Changing a nanobody against a DUF5655 domain-containing protein

The target was a DUF5655 domain-containing protein from Eubacteriales, possibly just one domain of it: MDVLRFFDRRPRELELYQAFAAKVLAARPDTHIRVLKSQITLENRHGFAFVSLPRRKVGEPSVVVSIGLPYRISSPRIWMAVEPYPNRWTHHLLLSDETQLDAELMGWITEAAAFAAAK

The starting nanobody, numbered sequentially along its chain, was: EVQLQASGGGLVQAGGSLRLSCAASGSIEFIFIVAWYRQSPGKERELVAKSEVGSTTYADSVKGRFTISNDAAKNTVDLQMNSLKPEDTAVYYCNAKAAVLRSTYYVAQDVWGQGTQVTVSS

Folding the sequences together gives this model.
């Protein structure tokens, strides 16, 4: 119900989210997923990854994946990174195709989950 | 509560075909791994086929003869078994890893169906 409402009339975005969440759950089955009004959180002791809808129209159906790390990722895949606290970086990237759920992204998820669990 | 119900087993002649079906019911948001296992008497349960995002895996003994498929909209998992051999005789079990709503969050749950007997006669 909440997931379907979050992606109401956005079937492609729902597919992208489910593919992402499936990979995270397969690798980290202890993950809890919480659906909020404007974002979906993937969490262990703390949120380590987030899914939201782009605030501006992008060229094709996409979701925003946000990843919390203690360092700044230097990659063209990151279209925005912010440091709200010292050594706490939030990275935003667009997911528009399942092939983007690759070893690099899943490696960042693994690091983010470890970072969140250690807090 | 999430449940899997397997069906489609039976007795078949060698060289024949069967289609096993596994229906999911309960509070499933989505299934992210689906699999079929089988167990012959006196042996350990073995993986027959598994489907997950971007990957489908078959046991070497069934590759080319068996096909796993799923329908996410109906929450069903099927196993098409062609060119059956007596050594395929076993109890077949479906398995799913699903995201299930618990209180205010979704968690992974490992769900098993009841077995269905497949007997292949020579």

All structures and binding outcomes here were computed, and none was measured.

In the first trial, the binder bearing T104K was predicted to engage the target about as tightly as the starting design. Thr104, in CDR3, had only grazed the target's Ile33 and Arg34. Lysine put a positive charge near that arginine, and the binder's Tyr106 stopped packing against target Ile33. Neither seemed to cost much, but the change was not kept.

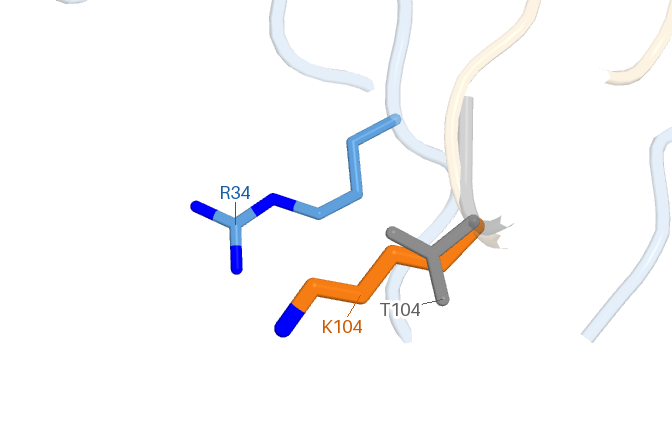
T104K beside target Arg34, with the old side chain in gray, the new one in orange and the target in blue. Throughout, dashed lines are the polar contacts of just the one model drawn; some don't hold up in repeat predictions, and the text doesn't count them.

The predicted effect of T104W on binding was detrimental. Where threonine had brushed the target's Ile33 and Arg34, tryptophan left the binder without a reliable placement. A flexible lysine had been tolerated here, so the rigid bulk of the indole may have been the difficulty.

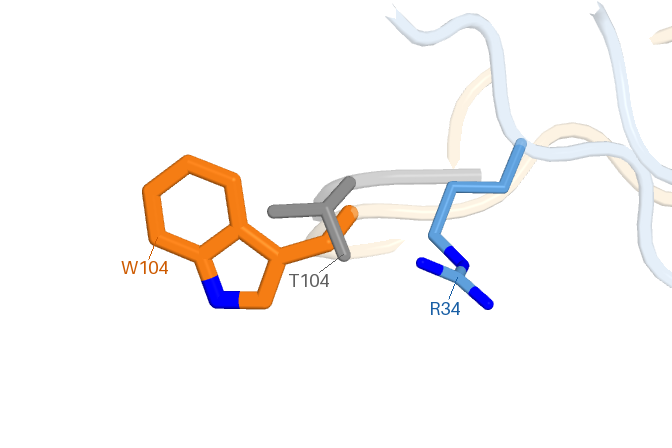
T104W with target Arg34.

Together, F32Q and Y106N likely made a far looser binder. Phe32, in CDR1, had rested on the target's helical Ala22, Leu25 and Ala26. Tyr106, in CDR3, had packed against target Val3, Ile33 and Val35, with a backbone-to-backbone hydrogen bond to Ile33. No convincing complex emerged. Small amides would cover these greasy surfaces poorly, though I could not apportion the loss between them.

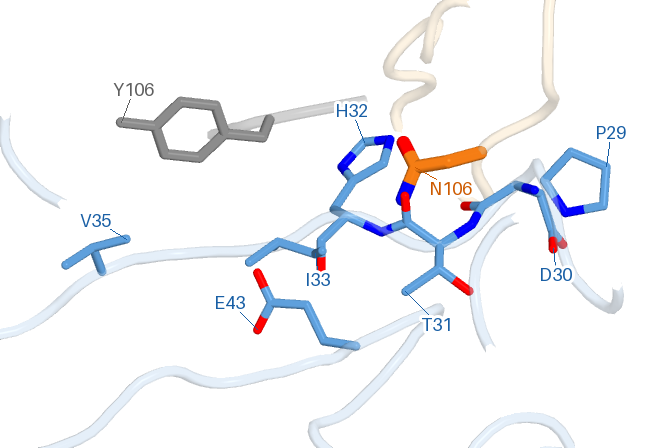
Y106N overlaid on the earlier design's pose, with target residues including Thr31, His32, Ile33 and Val35.

The pair F30M and A108L fell far short of the starting design in predicted binding. Phe30, in CDR1, had lain against the target's Gln18 and Ala22, and Ala108, in CDR3, against its Pro29. The variant's position on the target was uncertain. Both replacements were hydrophobic, which suggested that shape mattered at one or both sites.

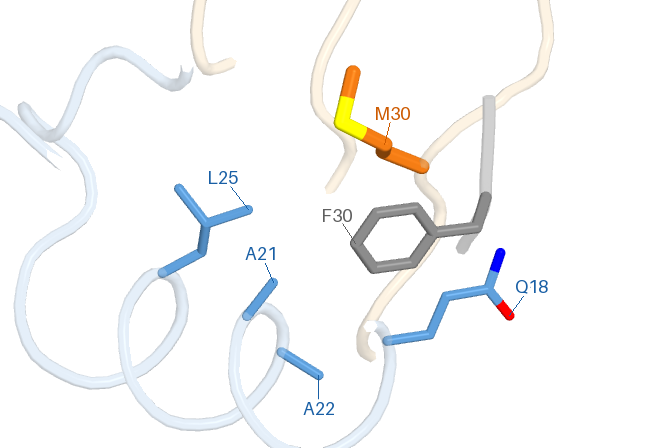
F30M overlaid on the earlier design's pose, with target Gln18, Ala21, Ala22 and Leu25.

When introduced together, F30L, Y105N and Y106S impaired predicted binding. They removed the ring of Phe30 from the target's Gln18 and Ala22, that of Tyr105 from its His32 and Arg34, and that of Tyr106 from its Val3, Ile33 and Val35. The binder could no longer be placed with confidence, plausibly because so much packing surface went at once.

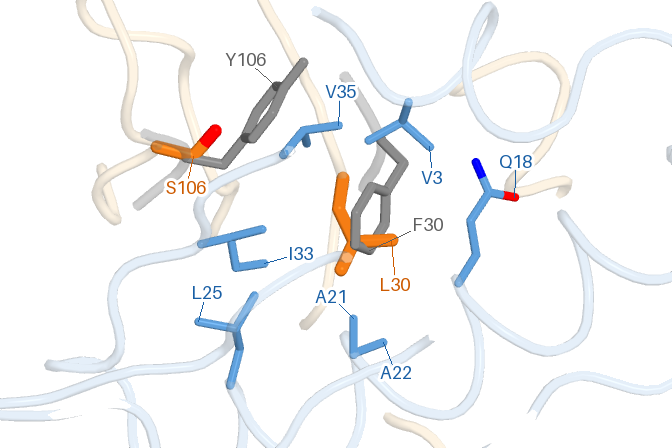
Y106S and F30L with target residues including Val3, Gln18, Ala22, Ile33 and Val35.

Probably, Y105D left the binder holding the target far less tightly. Tyr105 had packed against His32 and Arg34 on a target strand. Aspartate might seem a natural partner for arginine, but no dependable binding mode was found. I inferred that this site valued a broad ring to lie against those side chains more than an opposite charge.

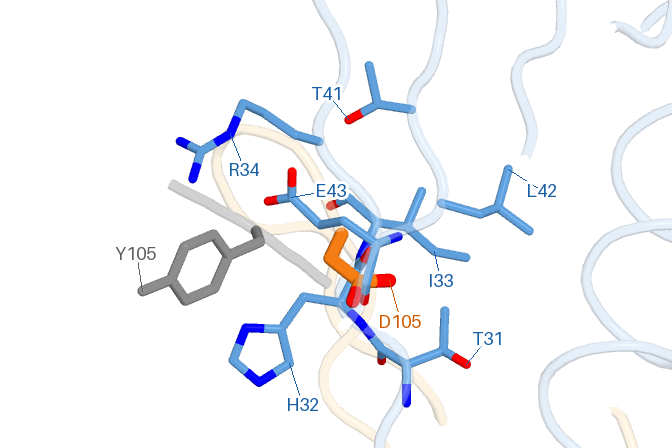
Y105D overlaid on the earlier design's pose, with target residues including His32, Arg34 and Glu43.

The binder bearing F32Y and G54L was predicted to engage the target more tightly than the starting design, and it became the best design so far. Tyr32 kept the phenylalanine's contacts with target Ala22, Leu25 and Ala26. In CDR2, Gly54 had made no lasting contact, whereas leucine reached the target's Glu98. That added packing was a plausible source of the gain, although the two changes were not tested apart.

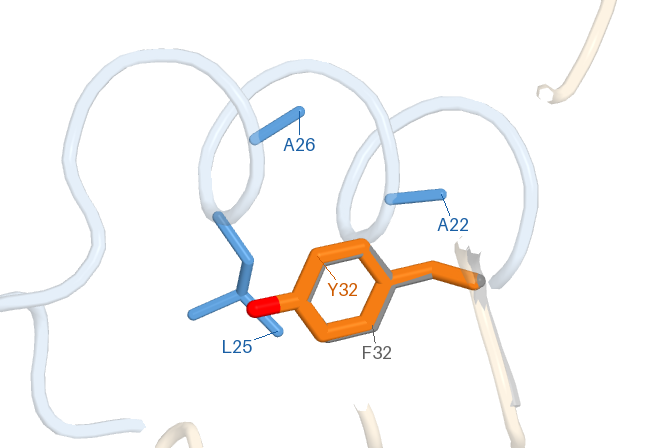
F32Y with target Ala22, Leu25 and Ala26.

The combined effect of Y32F, L54F and Y105F on predicted binding was strongly detrimental. Phe32 still lay on the target's Ala22, Leu25 and Ala26, and Phe105 on its His32 and Arg34. Phe54 kept the leucine's contact with target Glu98 and added Lys23. The contacts did not explain the loss, and no single change could be blamed.

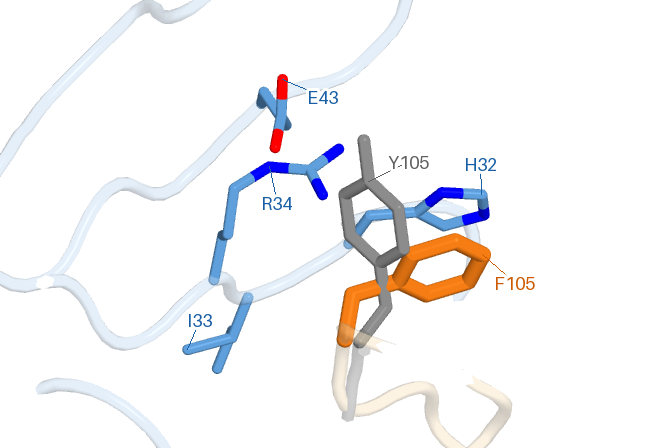
Y105F with target His32, Ile33, Arg34 and Glu43.

E29M, Y32S and L54R likely made a far looser binder than the best design so far. Glu29, in CDR1, had packed against the target's Val3 and hydrogen-bonded to its Tyr17, a bond methionine's side chain would hardly replace. Serine took away the ring covering target Ala22, Leu25 and Ala26. Arginine could in principle have paired with target Glu98, where Leu54 had packed, but the modelled complex was too uncertain to show this.

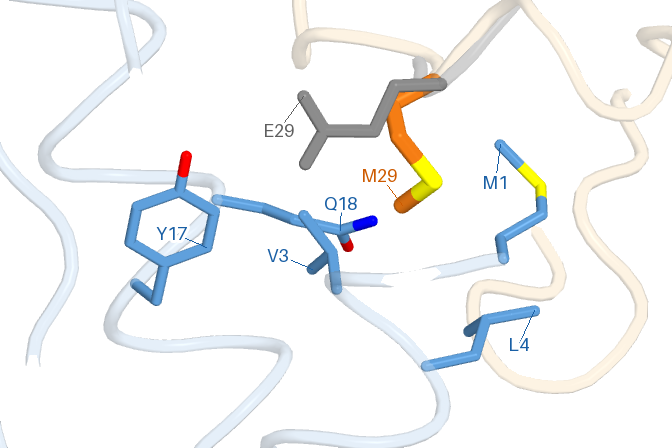
E29M with target Met1, Val3, Leu4, Tyr17 and Gln18.

Y106R outperformed the best design so far in predicted binding and was carried forward. Tyrosine had packed against the target's Val3 and Val35. Arginine packed against Ile33 and Val35, preserved the backbone hydrogen bond to Ile33, and added a hydrogen bond to the backbone of target Met1. Its long aliphatic stem apparently did the ring's packing job while its polar tip reached a new partner.

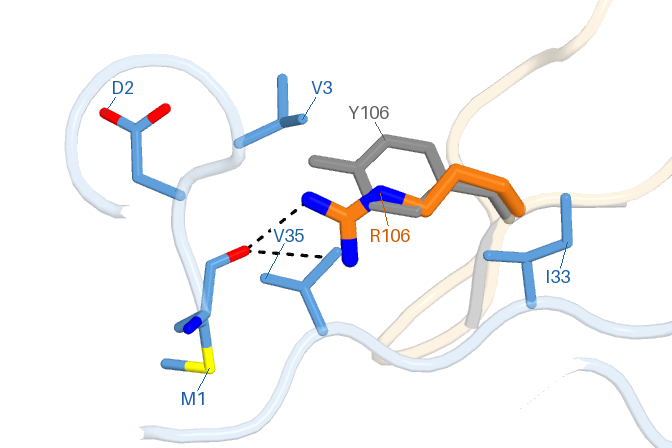
Y106R with target Met1, Asp2, Val3, Ile33 and Val35.

When introduced into this binder, F30I, V53A and Y105L severely impaired predicted binding, leaving no trustworthy pose. Phe30 had contacted the target's Gln18 and Ala22, and Val53, in CDR2, its Ala19 and Lys23. Tyr105 had packed on target His32 and Arg34 and, in this design, also hydrogen-bonded to Arg34. Each replacement was smaller, so the three together may have left the surfaces poorly filled.

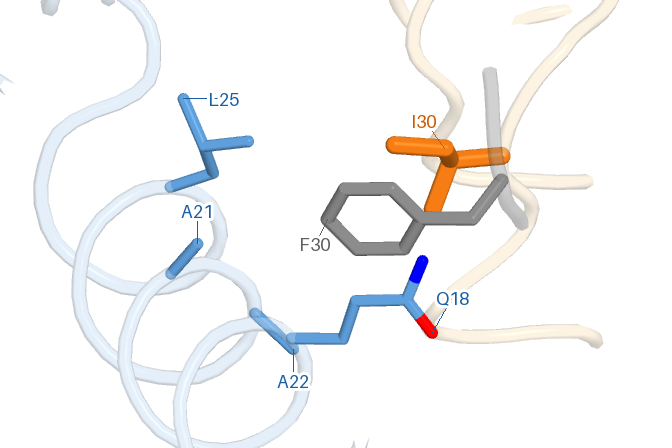
F30I overlaid on the earlier design's pose, with target Gln18, Ala21, Ala22 and Leu25.

Probably, V34G, A99L and Y105F left the binder gripping the target more tightly, and all three were kept. Position 34, in CDR1, made no steady contact before or after. In CDR3, Ala99 had scarcely reached the target's Leu25, whereas leucine packed against both Leu25 and Ile33. Phe105 stayed on target His32 and Arg34 but lost the hydrogen bond to Arg34, which now bonded to the binder's Thr104. Target Ala22 also exchanged its contact with Phe30 for one with Val53. I suspected the extra hydrophobic packing of Leu99, but the credit belonged to the set.

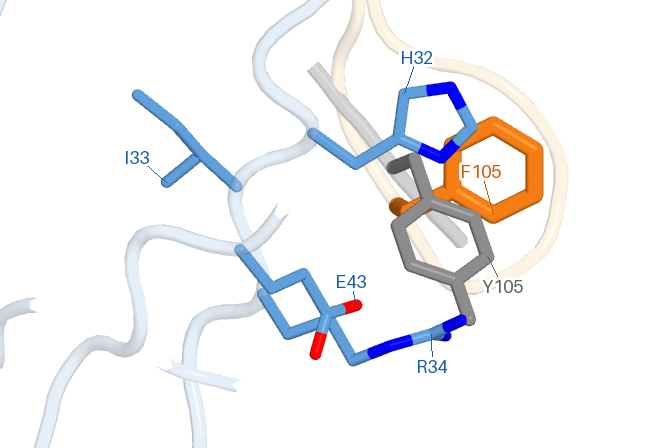
Y105F with target His32, Ile33, Arg34 and Glu43.

The binder bearing V53A, R106V and V107T was predicted to engage the target far less tightly than the best design so far, and its placement was doubtful. Val53 had packed on the target's Ala19 and Ala22, and Val107, in CDR3, on its His32. Alanine offered less surface, and threonine made a nonpolar contact partly polar. Valine at 106 would also be too short to reach target Met1 as arginine had.

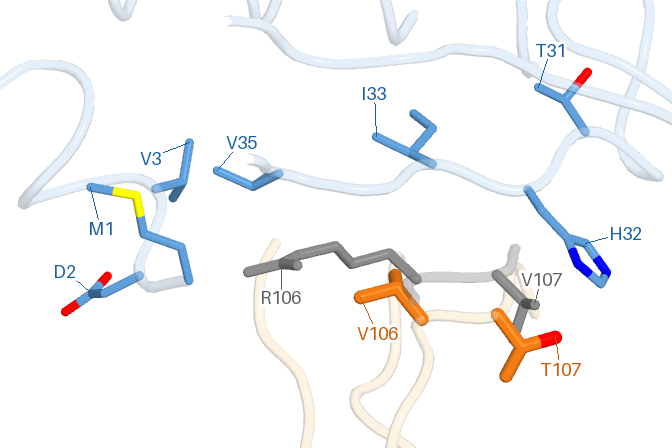
R106V and V107T overlaid on the earlier design's pose, with target residues including Met1, His32, Ile33 and Val35.

The predicted effect of F30L, Y32D and I33Y on binding was strongly detrimental. These CDR1 residues all faced the target helix, with Phe30 on Gln18, Tyr32 on Ala22 and Leu25, and the binder's Ile33 just brushing Ala26. No clear binding mode survived. Putting a carboxylate against alanine and leucine seemed especially costly, though the other changes may have contributed.

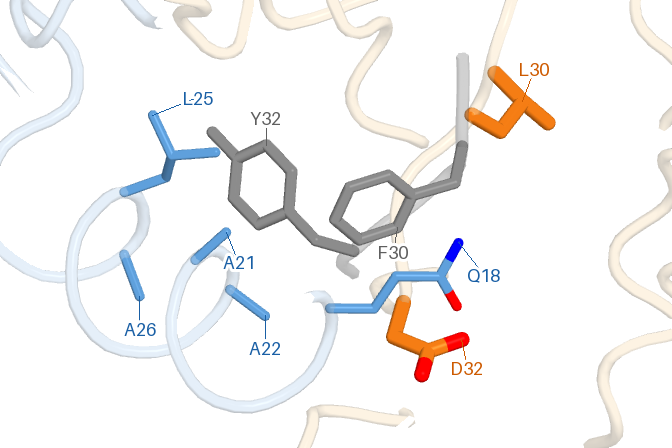
Y32D and F30L overlaid on the earlier design's pose, with target Gln18, Ala21, Ala22, Leu25 and Ala26.

A108L on its own likely made a far looser binder. Leucine kept the alanine's contact with target Pro29 and added Leu25. Elsewhere, the binder's Tyr32 picked up target Ala21, and its Glu29 came close to the like-charged target Asp2. The larger side chain may have nudged the binder into a less favorable seat despite the added contacts. This also fitted the earlier result for A108L paired with F30M.

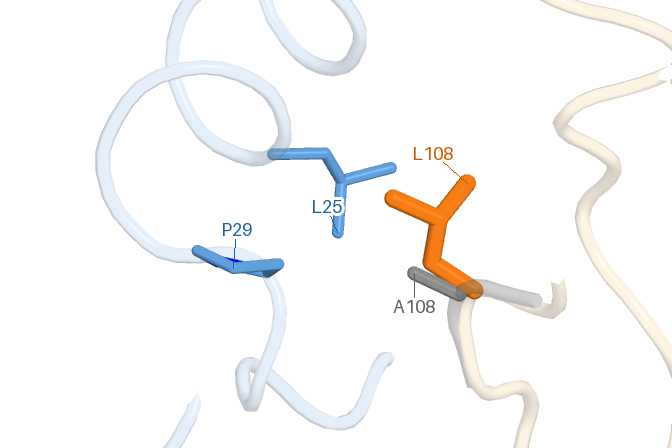
A108L with target Leu25 and Pro29.

L99E greatly underperformed the best design so far in predicted binding. Leu99 had packed against the target's Leu25 and Ile33, and with glutamate the binder found no well-defined position. Alanine had been workable here, so the penalty probably reflected burying a charge against hydrophobic residues as well as losing the leucine's packing.

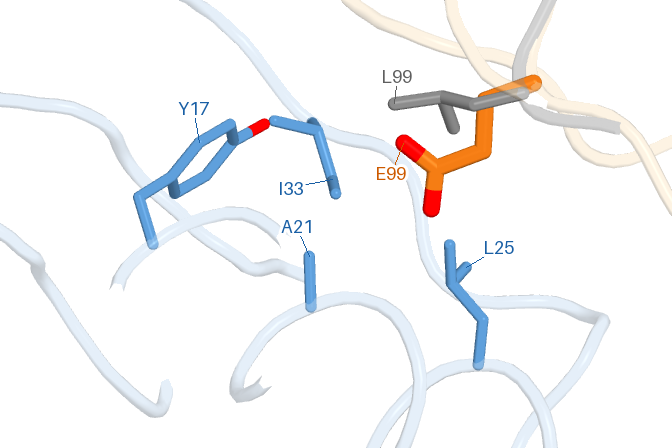
L99E overlaid on the earlier design's pose, with target Tyr17, Ala21, Leu25 and Ile33.

When introduced into this binder, F105H had little effect on predicted binding and was not kept. Histidine still packed on the target's His32 but gave up the phenylalanine's contact with Arg34, and the binder's Thr104 lost its hydrogen bond to that arginine. A flat ring against His32 seemed to be enough.

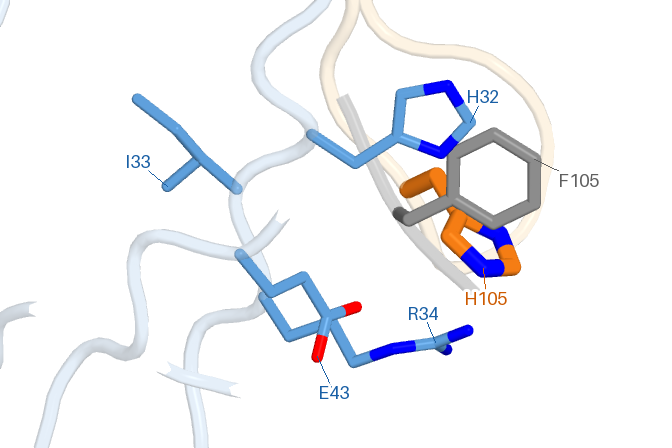
F105H with target His32, Ile33, Arg34 and Glu43.

Probably, E29V left the binder holding the target less tightly. Glu29 had packed against the target's Val3, while the shorter valine made no consistent contact, which suggested that reach mattered. The hydrogen bond from Thr104 to target Arg34 also disappeared, but F105H had lost it without evident cost, so it was unlikely to be the whole explanation.

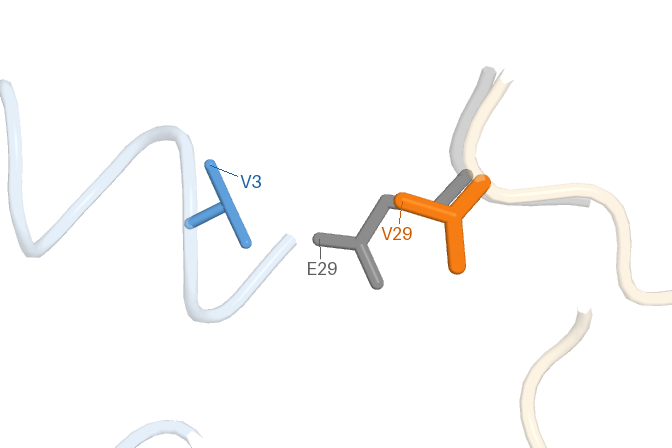
E29V with target Val3.

The best design overall carried F32Y, V34G, G54L, A99L, Y105F and Y106R. It had a confidently modelled interface and was predicted to bind far better than the starting nanobody.

Its sequence was: EVQLQASGGGLVQAGGSLRLSCAASGSIEFIYIGAWYRQSPGKERELVAKSEVLSTTYADSVKGRFTISNDAAKNTVDLQMNSLKPEDTAVYYCNAKALVLRSTFRVAQDVWGQGTQVTVSS

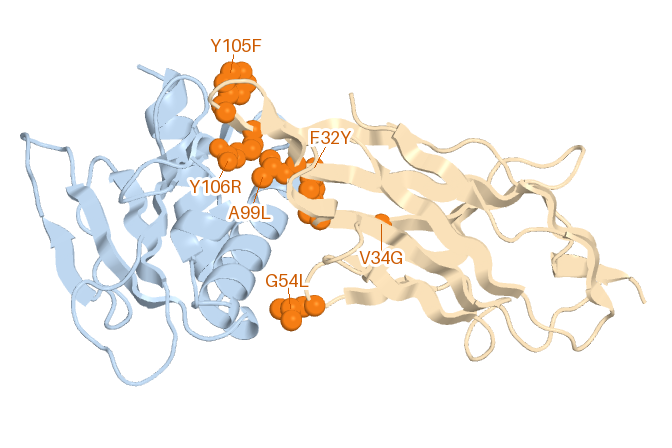
The final complex, with the target in pale blue, the binder in pale orange and the side chains that differ from the start as orange spheres.

Against the target's strand, the predictions favored a ring at binder position 105 lying on His32, whether tyrosine, phenylalanine or histidine. At 106 they favored arginine, which packed on target Ile33 and Val35, reached the backbone of Met1 and kept the main-chain bond to Ile33. Leucine at 99 suited the hydrophobic patch of target Leu25 and Ile33, while a small alanine at 108 suited target Pro29. Val107 added packing on target His32, and Thr104 bonded to Arg34, although that bond appeared dispensable.

Along the target's helical surface, the favored design placed Phe30 on Gln18, Tyr32 on Ala22 and Leu25, Val53 on Ala19 and Ala22, and Leu54 on Glu98, with the long Glu29 reaching Val3. Positions 30, 32, 53, 54 and 107 were only ever changed in combination, so their preferences were less certain.

The predictions argued most directly against an acidic residue at binder position 99 or 105, tryptophan at 104, leucine at 108 and valine at 29. More tentatively, they disfavored giving up the rings at 30 and 32 or putting a short side chain at 106. Broadly, they favored well-fitted nonpolar packing with polar groups placed where they had a partner, and extra contacts alone did not guarantee tighter predicted binding.